Edits to an antibody Fv modelled against a KaiB domain protein

The starting design was an antibody Fv that lay across helices, strands and loops of its target, a KaiB domain protein from Desulfobacterales, with the heavy chain (HC) supplying most of the interface and the light chain (LC) the rest. All structures and changes in binding described here were predicted, not measured.

Target: MERYIFNLFIAGQDKVNKIAIKSLTSICEKYLKNNYELNIIDIEEHPEIADKKKIIAIPTLIKELPDPVQKIIGDLSDIKNLEIELGLENL

Starting design: VH: EVQLQQSGAELVRPGALVKLSCKASGFRSTYYNMHWVKQRPEQGLEWIGWINLGLGRPIYDPRFRGKASITADTSSNTAYLQLSSLTSEDAAVYYCATWFPLPYYSFAYWGQGTTLTVSA VL: DIQMTQSPSSLFASLGGKVTITCKASQDISKFLAWFQHKPGKGPRLLIHYSGILQPGIPSRFSGSGSGRDYSFSISNLEPEDIATYYCLQYLHGRTFGGGTKLEIK

Co-folded model of the target and the binder:
Amino acid sequence: MERYIFNLFIAGQDKVNKIAIKSLTSICEKYLKNNYELNIIDIEEHPEIADKKKIIAIPTLIKELPDPVQKIIGDLSDIKNLEIELGLENL
Amino acid sequence: EVQLQQSGAELVRPGALVKLSCKASGFRSTYYNMHWVKQRPEQGLEWIGWINLGLGRPIYDPRFRGKASITADTSSNTAYLQLSSLTSEDAAVYYCATWFPLPYYSFAYWGQGTTLTVSA
Amino acid sequence: DIQMTQSPSSLFASLGGKVTITCKASQDISKFLAWFQHKPGKGPRLLIHYSGILQPGIPSRFSGSGSGRDYSFSISNLEPEDIATYYCLQYLHGRTFGGGTKLEIK
């Protein structure tokens, strides 16, 4: 099974960010158990990263591995859609 | 400014248990990863494991399963390393560290280290 | 479990010279490889991540390269402050330090 690396960009502690974290963690444990790493980056702490990665909306998810790199922007609360976008429903 | 402040040196007896702490300050978020690293002079650096403070799920190097227990208290921004059944092999300097090794950017902050001595 | 083999274990070099240190991974680590400098009494210092990206504030005389399983790290124009032990670290799957390279300058 390929290694998955996710970078989730948030700002502060609002409800949308917490839902995104919970949804993504749930999906990762369901499909990828022990084959993923999830990093959560607060762009208020790391504005230089947000600028270089062109993060224009929160939350934004970047799947760095496996290739190809994917960027998913906005409300990540729709677990079924997120599974499809990440190609995980067929694992 | 980000700082990691570790608890003071410990002198313990074989078979005992010890709990080391690492308090983070200068972060506004609780979602950073805290790593623990063991350093013995002749053995170099060994990664023990890590925990995301906000998520509370530790991951261990297999060599430290059953020896190390990593926990966190998000209300105090503190991570803990508990070592059990201590032997002379556990005598070392223990570092906490936090970093995000992104493909394009990385940063790292290290605690000052905690010396653990195990004596008969 | 990813093994890291770092070579050499020690080096002697002259001021102003150049040294190269290598790390070989037991499997493809996709450039998820960092280089650290460690001096006694201090925590390690991150120099390079993702095989070759310098941290802010690190002099350009430090460099790294590599892909797949094979990685290298070089210091040019050696200065007395470069006396340290250097470690590679893979961070694709868990974390594994190389055995370290002790650099001495004469």

Numbering is sequential along each chain; binder residues are marked HC or LC, and unmarked residues belong to the target. HC Tyr31 rested on a hydrophobic patch of Ile10, Ile21 and Ile40, while HC Arg28 hydrogen-bonded to Glu44 and Glu45. The third HC loop spanned Asn7, His46, Ile49, Lys53 and Glu64, and LC Phe32 covered Ile5 and Leu65. Salt bridges joined HC Arg57 to Glu29 and LC Arg95 to Glu37. Each design was made from, and compared with, the best so far, called the baseline.

Design 1, with HC Gly26His and HC Pro103Val, was predicted to be neutral, and the baseline stayed. The histidine found no lasting partner, and the valine lay against Glu64 as the proline had, offering the carboxylate nothing polar.

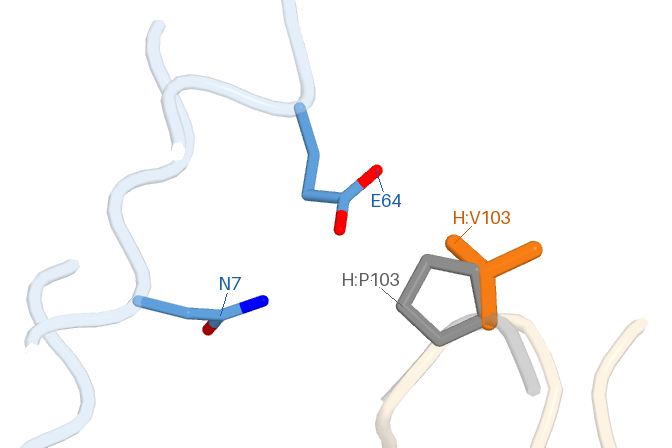
HC Pro103Val with Asn7 and Glu64, the old side chain in gray, the new in orange and target residues in blue. Throughout, dashed lines are the polar contacts of just the one model drawn; the text counts only contacts that most of the models share.

Design 2 combined HC Arg57Met and HC Tyr104Asp, and predicted binding was stronger. Methionine gave up the arginine's salt bridge to Glu29 and hydrogen bond to Tyr36, settling against Thr25 and Glu29. Aspartate turned simple contact with Lys53 into a salt bridge and also met Lys52. An acid plausibly suited these lysines, although the edits were not tested separately. Both entered the baseline.

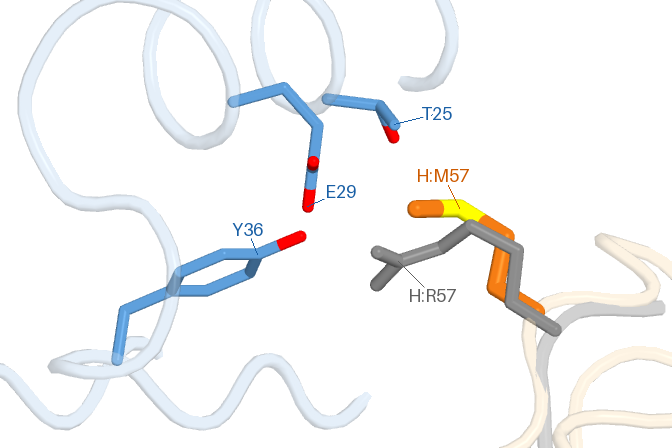
HC Arg57Met with Thr25, Glu29 and Tyr36.

With HC Pro103Asn, HC Phe107Leu and LC His93Asn in design 3, predicted affinity rose. The HC asparagine hydrogen-bonded to Glu64 and the LC asparagine to Arg3, where their predecessors had only touched, and the leucine kept contact with His46. Giving charged side chains polar partners may explain the gain. All three edits were carried forward.

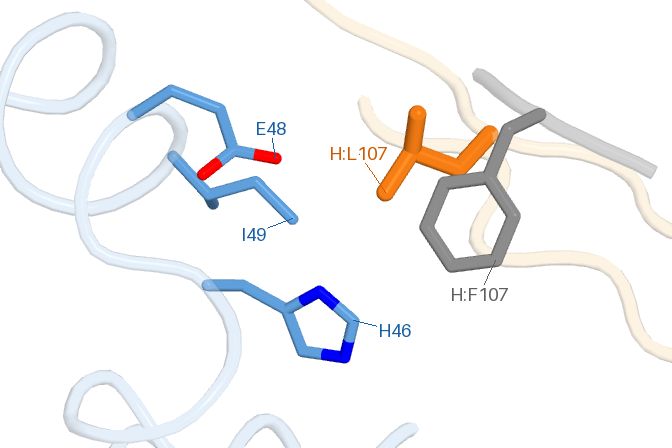
HC Phe107Leu beside His46, Glu48 and Ile49.

Design 4, carrying HC Phe27Asp and LC Arg95Ile, was far inferior by the score and was dropped. The complex could not be modelled reliably, so its contacts were unknown. The phenylalanine had only grazed Glu45 and His46, but an acid there might repel Glu45, and isoleucine could not replace the arginine's salt bridge to Glu37.

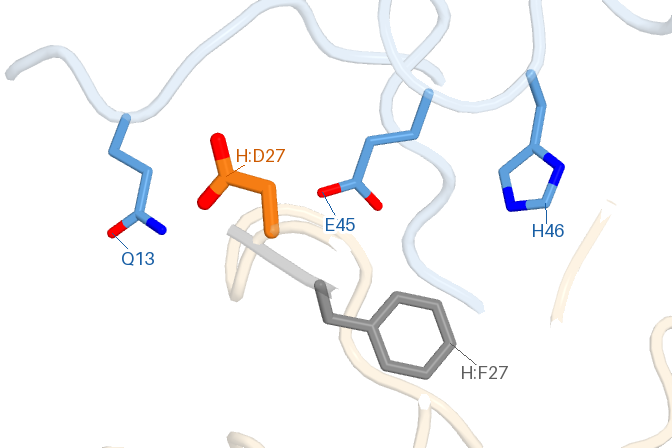
HC Phe27Asp with Gln13, Glu45 and His46.

In design 5, HC Tyr31Val and HC Tyr105His had a strongly negative predicted effect. Valine no longer reached Ile21 and Ile40, and histidine kept Ile49 but lost Glu48 and Lys52. New hydrogen bonds to Asp42 and Gln13 elsewhere apparently did not repay the surface that the smaller side chains left uncovered. Both tyrosines were retained.

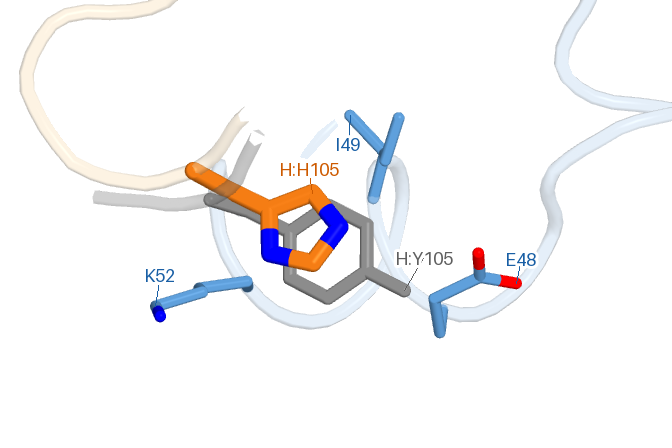
HC Tyr105His with Glu48, Ile49 and Lys52.

Design 6 paired HC Arg28Thr with HC Tyr105Arg; predicted affinity fell sharply, and neither edit was kept. Threonine still bonded to Glu45 but lacked the salt bridge that HC Arg28 made to Glu44 in the baseline. The new arginine paired with Glu48 while leaving Ile49 and Lys52, suggesting that an added charge pair need not compensate for lost packing.

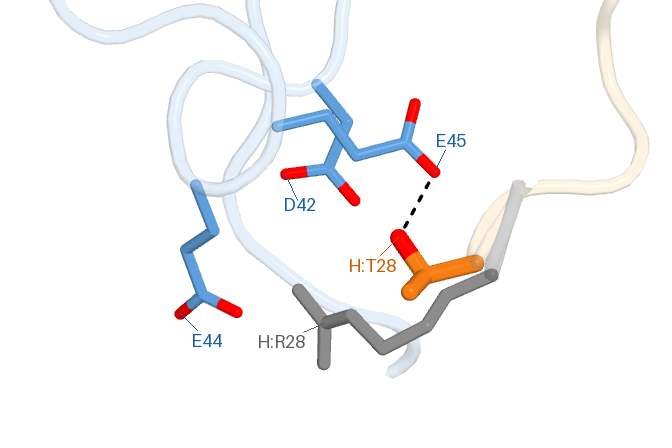
HC Arg28Thr near Asp42, Glu44 and Glu45.

HC Gly26Ile and the reversion HC Leu107Phe, in design 7, left predicted binding about level and the baseline unchanged. Isoleucine made no persistent contact, while phenylalanine touched Ile49 as well as His46. Either hydrophobic residue seemed acceptable at HC position 107, which pointed to the asparagines as the likelier source of the gain in design 3.

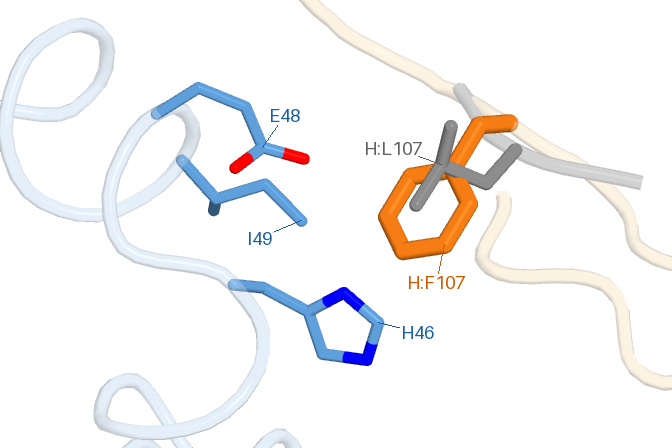
HC Leu107Phe beside His46, Glu48 and Ile49.

Design 8 introduced HC Phe27Met, HC Arg28Leu and LC Phe32Tyr, and predicted binding was weaker, so it was set aside. Leucine preserved the backbone hydrogen bond to Glu45 but lost the salt bridge to Glu44, a possible cause. Methionine stayed marginal to the interface, and tyrosine covered Ile5 and Leu65 as phenylalanine had.

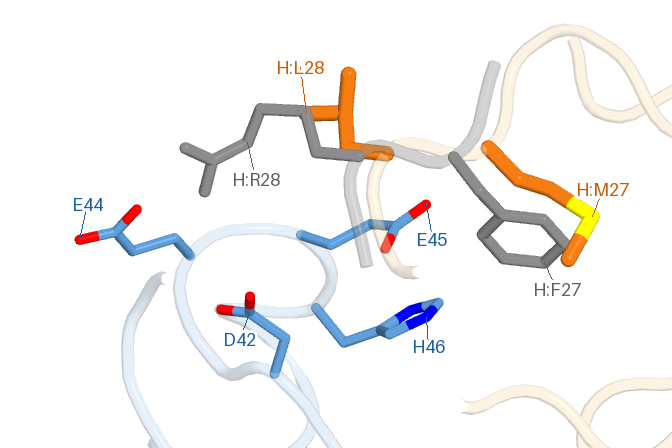
HC Arg28Leu and HC Phe27Met with Asp42, Glu44, Glu45 and His46.

LC Gly94Glu with LC Arg95Ile, design 9, was predicted to be highly deleterious and was discarded. No dependable placement on the target emerged. The edits removed the cationic partner of Glu37 and put an acid next door, which could have turned attraction into repulsion.

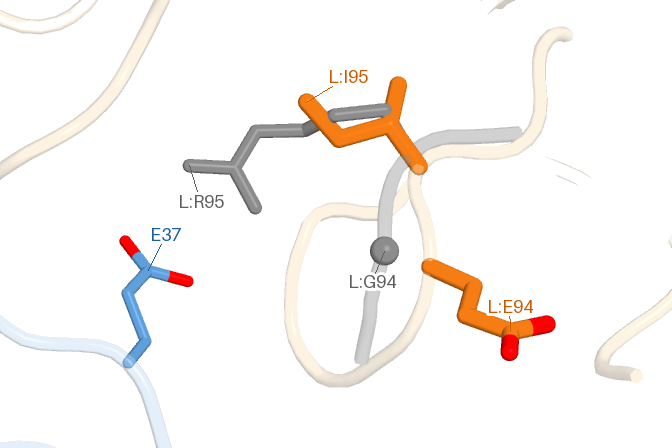
LC Gly94Glu and LC Arg95Ile with Glu37, the variant laid onto the baseline's pose.

Design 10, with HC Ser29Asn and HC Tyr31Met, was inferior by the score and was not adopted. Asparagine exchanged a backbone hydrogen bond to Glu45 for a bond to Asp42 and contact with Gln13. Methionine still reached Ile21 and Ile40. The contacts did not clearly explain the decline, though a flexible chain may fit that patch less well than a ring.

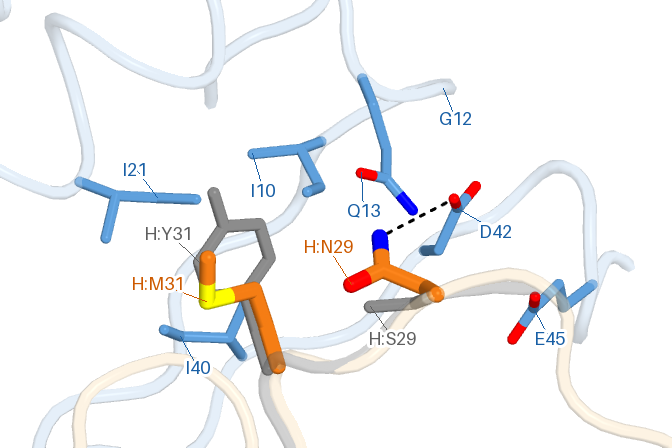
HC Tyr31Met and HC Ser29Asn with Gln13, Ile21, Ile40, Asp42 and Glu45.

In design 11, LC Gly94Arg and LC Arg95Gln made predicted binding much weaker, and the baseline stood. The binding mode was uncertain. Glutamine could not form the salt bridge to Glu37, and an arginine one position earlier brought no rescue. The charge may need exact placement, though losing the flexible glycine could also have mattered.

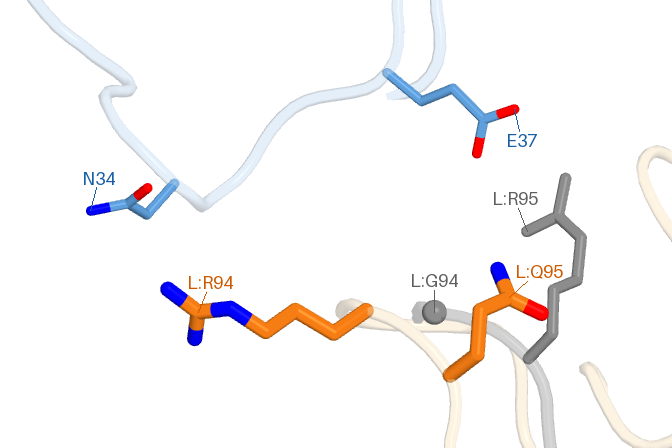
LC Gly94Arg and LC Arg95Gln with Asn34 and Glu37.

Design 12 joined HC Phe100Ile to LC Phe32Tyr and was predicted to be beneficial. Whereas HC Phe100 had only skimmed Ile40, Ile41 and His46, isoleucine nestled against Ile41, His46 and Ile49, suggesting that a branched side chain fitted this largely hydrophobic spot better. The LC tyrosine kept the existing contacts with Ile5 and Leu65, though a contribution from it could not be excluded. Elsewhere, HC Tyr31 regained Ile10 and HC Tyr32 bonded to Glu45. This design became the baseline.

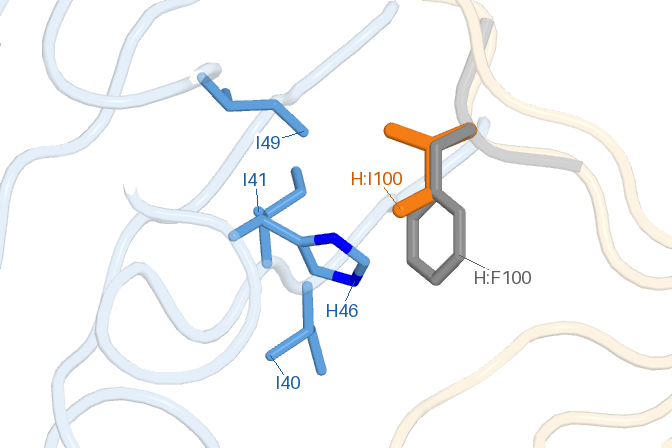
HC Phe100Ile among Ile40, Ile41, His46 and Ile49.

With HC Arg28Ser, HC Ser29Thr and HC Met57Asn in design 13, predicted affinity fell steeply, and the edits were rejected. The small hydroxyl residues made hydrogen bonds around Asp42 and Glu45, but the bond to the Glu44 backbone disappeared and asparagine lost the methionine's hold on Thr25 and Glu29. The binder shifted, and HC Tyr31 left Ile10 and Ile21. Polar contacts seemed to have come at the expense of packing.

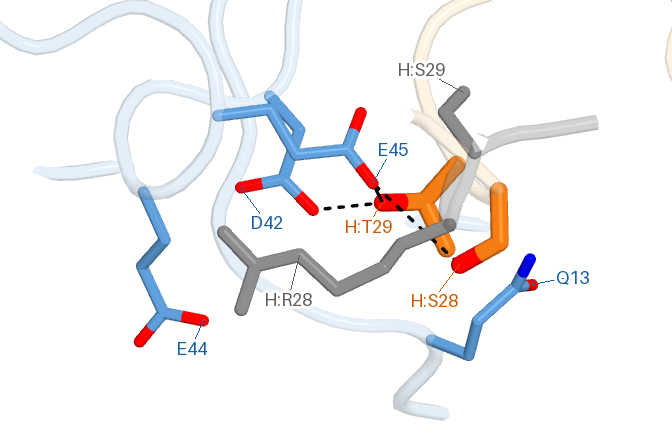
HC Ser29Thr and HC Arg28Ser with Gln13, Asp42, Glu44 and Glu45.

For design 14, LC Tyr32Asp plus LC Asn93Val, the predicted effect was negative, and neither edit was retained. Aspartate scarcely reached Ile5 and Leu65, which the ring had covered, while valine touched Arg3 without the asparagine's hydrogen bond. Both looked like mismatches: a charge facing hydrophobic residues, and a hydrocarbon facing a charge.

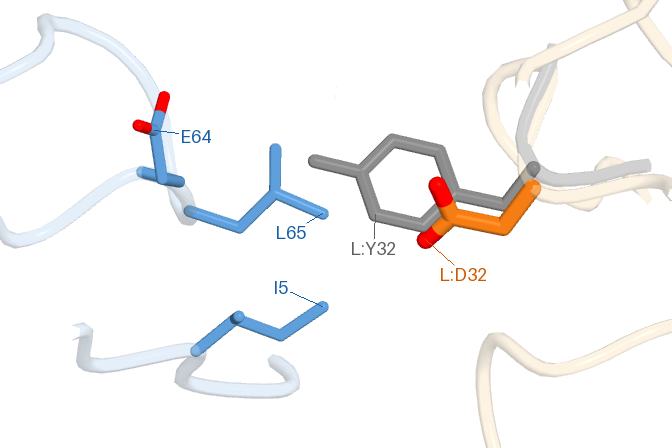
LC Tyr32Asp near Ile5, Glu64 and Leu65.

Design 15 comprised HC Asp104Ala, HC Tyr105Ile and LC Gly94Val, and was inferior to the baseline by the score. Alanine forfeited the salt bridge to Lys53, and isoleucine lay against Ile49 and Lys52 without the tyrosine's hydrogen bond to Glu48. Valine, like glycine, only brushed Arg3, so the HC losses offered the readier explanation. The baseline was kept.

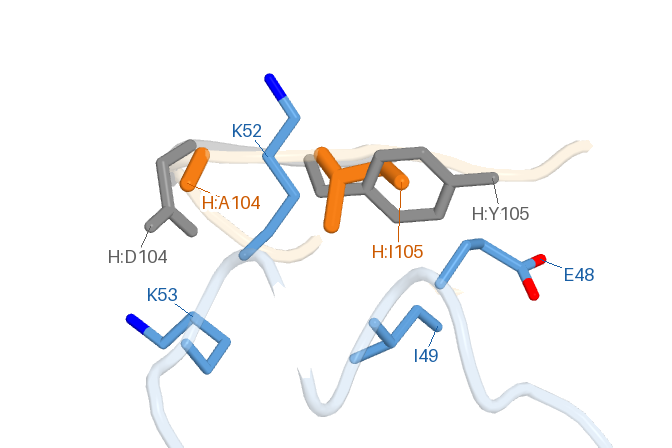
HC Tyr105Ile and HC Asp104Ala with Glu48, Ile49, Lys52 and Lys53.

HC Gly26Asp, HC Pro101Glu and LC Asn93Asp gave design 16 far weaker predicted binding, and it was abandoned. The proline's contact with Asn39 and the asparagine's bond to Arg3 were lost, HC Asp26 found no partner, and HC Ile100 came away from His46 and Ile49. Removing proline may have loosened the loop, and the added acids probably suited an acid-rich site poorly.

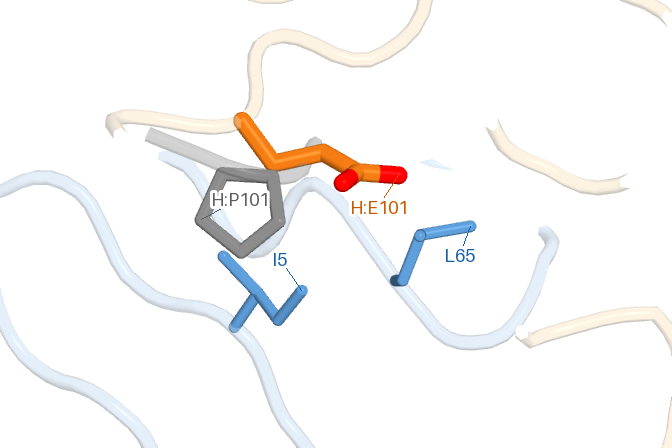
HC Pro101Glu with Ile5 and Leu65, the baseline binder laid onto the new pose.

Design 17, with HC Arg28Ser and HC Tyr105Thr, was predicted to be deleterious and was not carried forward. Serine held Glu45 but not the Glu44 backbone. Threonine lost Glu48 and made only glancing contact with Ile49, so both replacements appeared too short to do their predecessors' work.

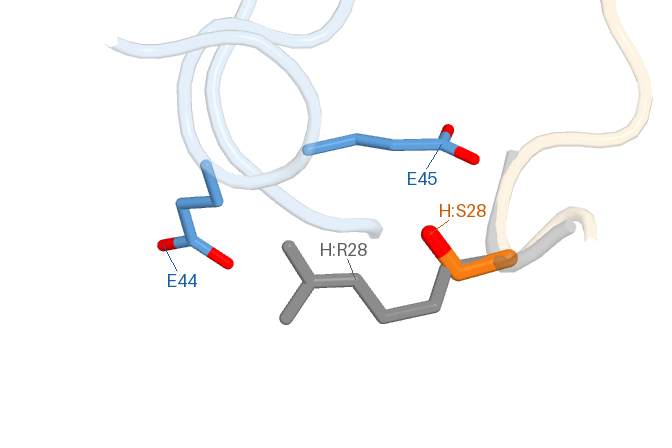
HC Arg28Ser beside Glu44 and Glu45.

In design 18, HC Arg28His, HC Tyr32Arg and HC Pro101Arg had a large negative predicted effect and were discarded. The model gave no trustworthy arrangement of the complex. In the baseline these positions had engaged Glu44, Glu45, His46 and Asn39; a long arginine replacing the compact proline might have crowded the interface, but no single cause could be assigned.

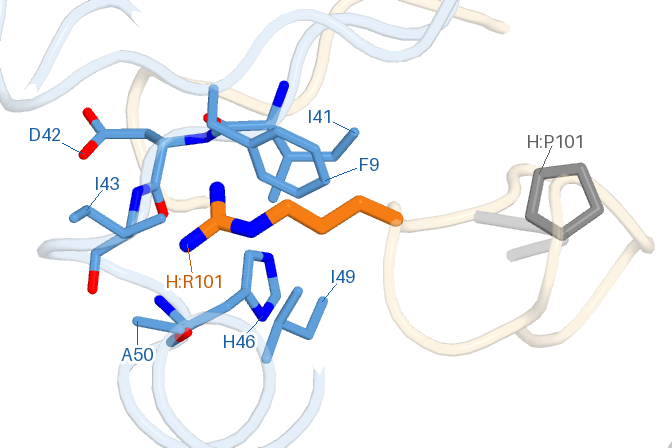
HC Pro101Arg with Phe9, Ile41, His46 and Ile49, the variant laid onto the baseline's pose.

The best overall was design 12, far superior to the start by the score and with a confidently predicted interface. It carried HC Arg57Met, HC Phe100Ile, HC Pro103Asn, HC Tyr104Asp, HC Phe107Leu, LC Phe32Tyr and LC His93Asn.

Final design: VH: EVQLQQSGAELVRPGALVKLSCKASGFRSTYYNMHWVKQRPEQGLEWIGWINLGLGMPIYDPRFRGKASITADTSSNTAYLQLSSLTSEDAAVYYCATWIPLNDYSLAYWGQGTTLTVSA VL: DIQMTQSPSSLFASLGGKVTITCKASQDISKYLAWFQHKPGKGPRLLIHYSGILQPGIPSRFSGSGSGRDYSFSISNLEPEDIATYYCLQYLNGRTFGGGTKLEIK

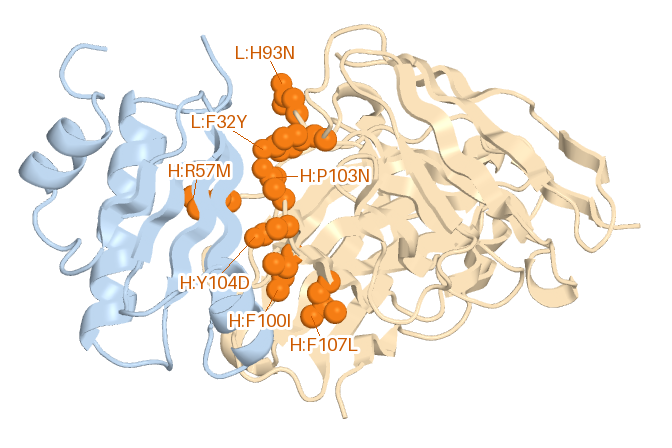
The final complex, with the target pale blue, the binder pale orange and side chains that differ from the start as orange spheres.

Because edits always came in groups, preferences at single positions remained inferences. The predictions favored covering the target's hydrophobic patches: an aromatic ring at HC 31 over Ile10, Ile21 and Ile40, a branched aliphatic residue at HC 100 against Ile41 and Ile49, tyrosine at HC 105 across Glu48 and Ile49, and an aromatic ring at LC 32 over Ile5 and Leu65, together with methionine at HC 57 along Thr25 and Glu29. Around these, they favored matched polar partners: arginine at LC 95 for Glu37, arginine at HC 28 for Glu44 and Glu45, aspartate at HC 104 for Lys53, and asparagines at HC 103 and LC 93 for Glu64 and Arg3.

HC 26 and HC 107 appeared to tolerate some variation. The predictions disfavored replacing LC Arg95 or HC Pro101, which always accompanied a large decline, as well as shrinking the interface tyrosines, adding acids near acidic or hydrophobic target residues, and trading established packing for extra hydrogen bonds.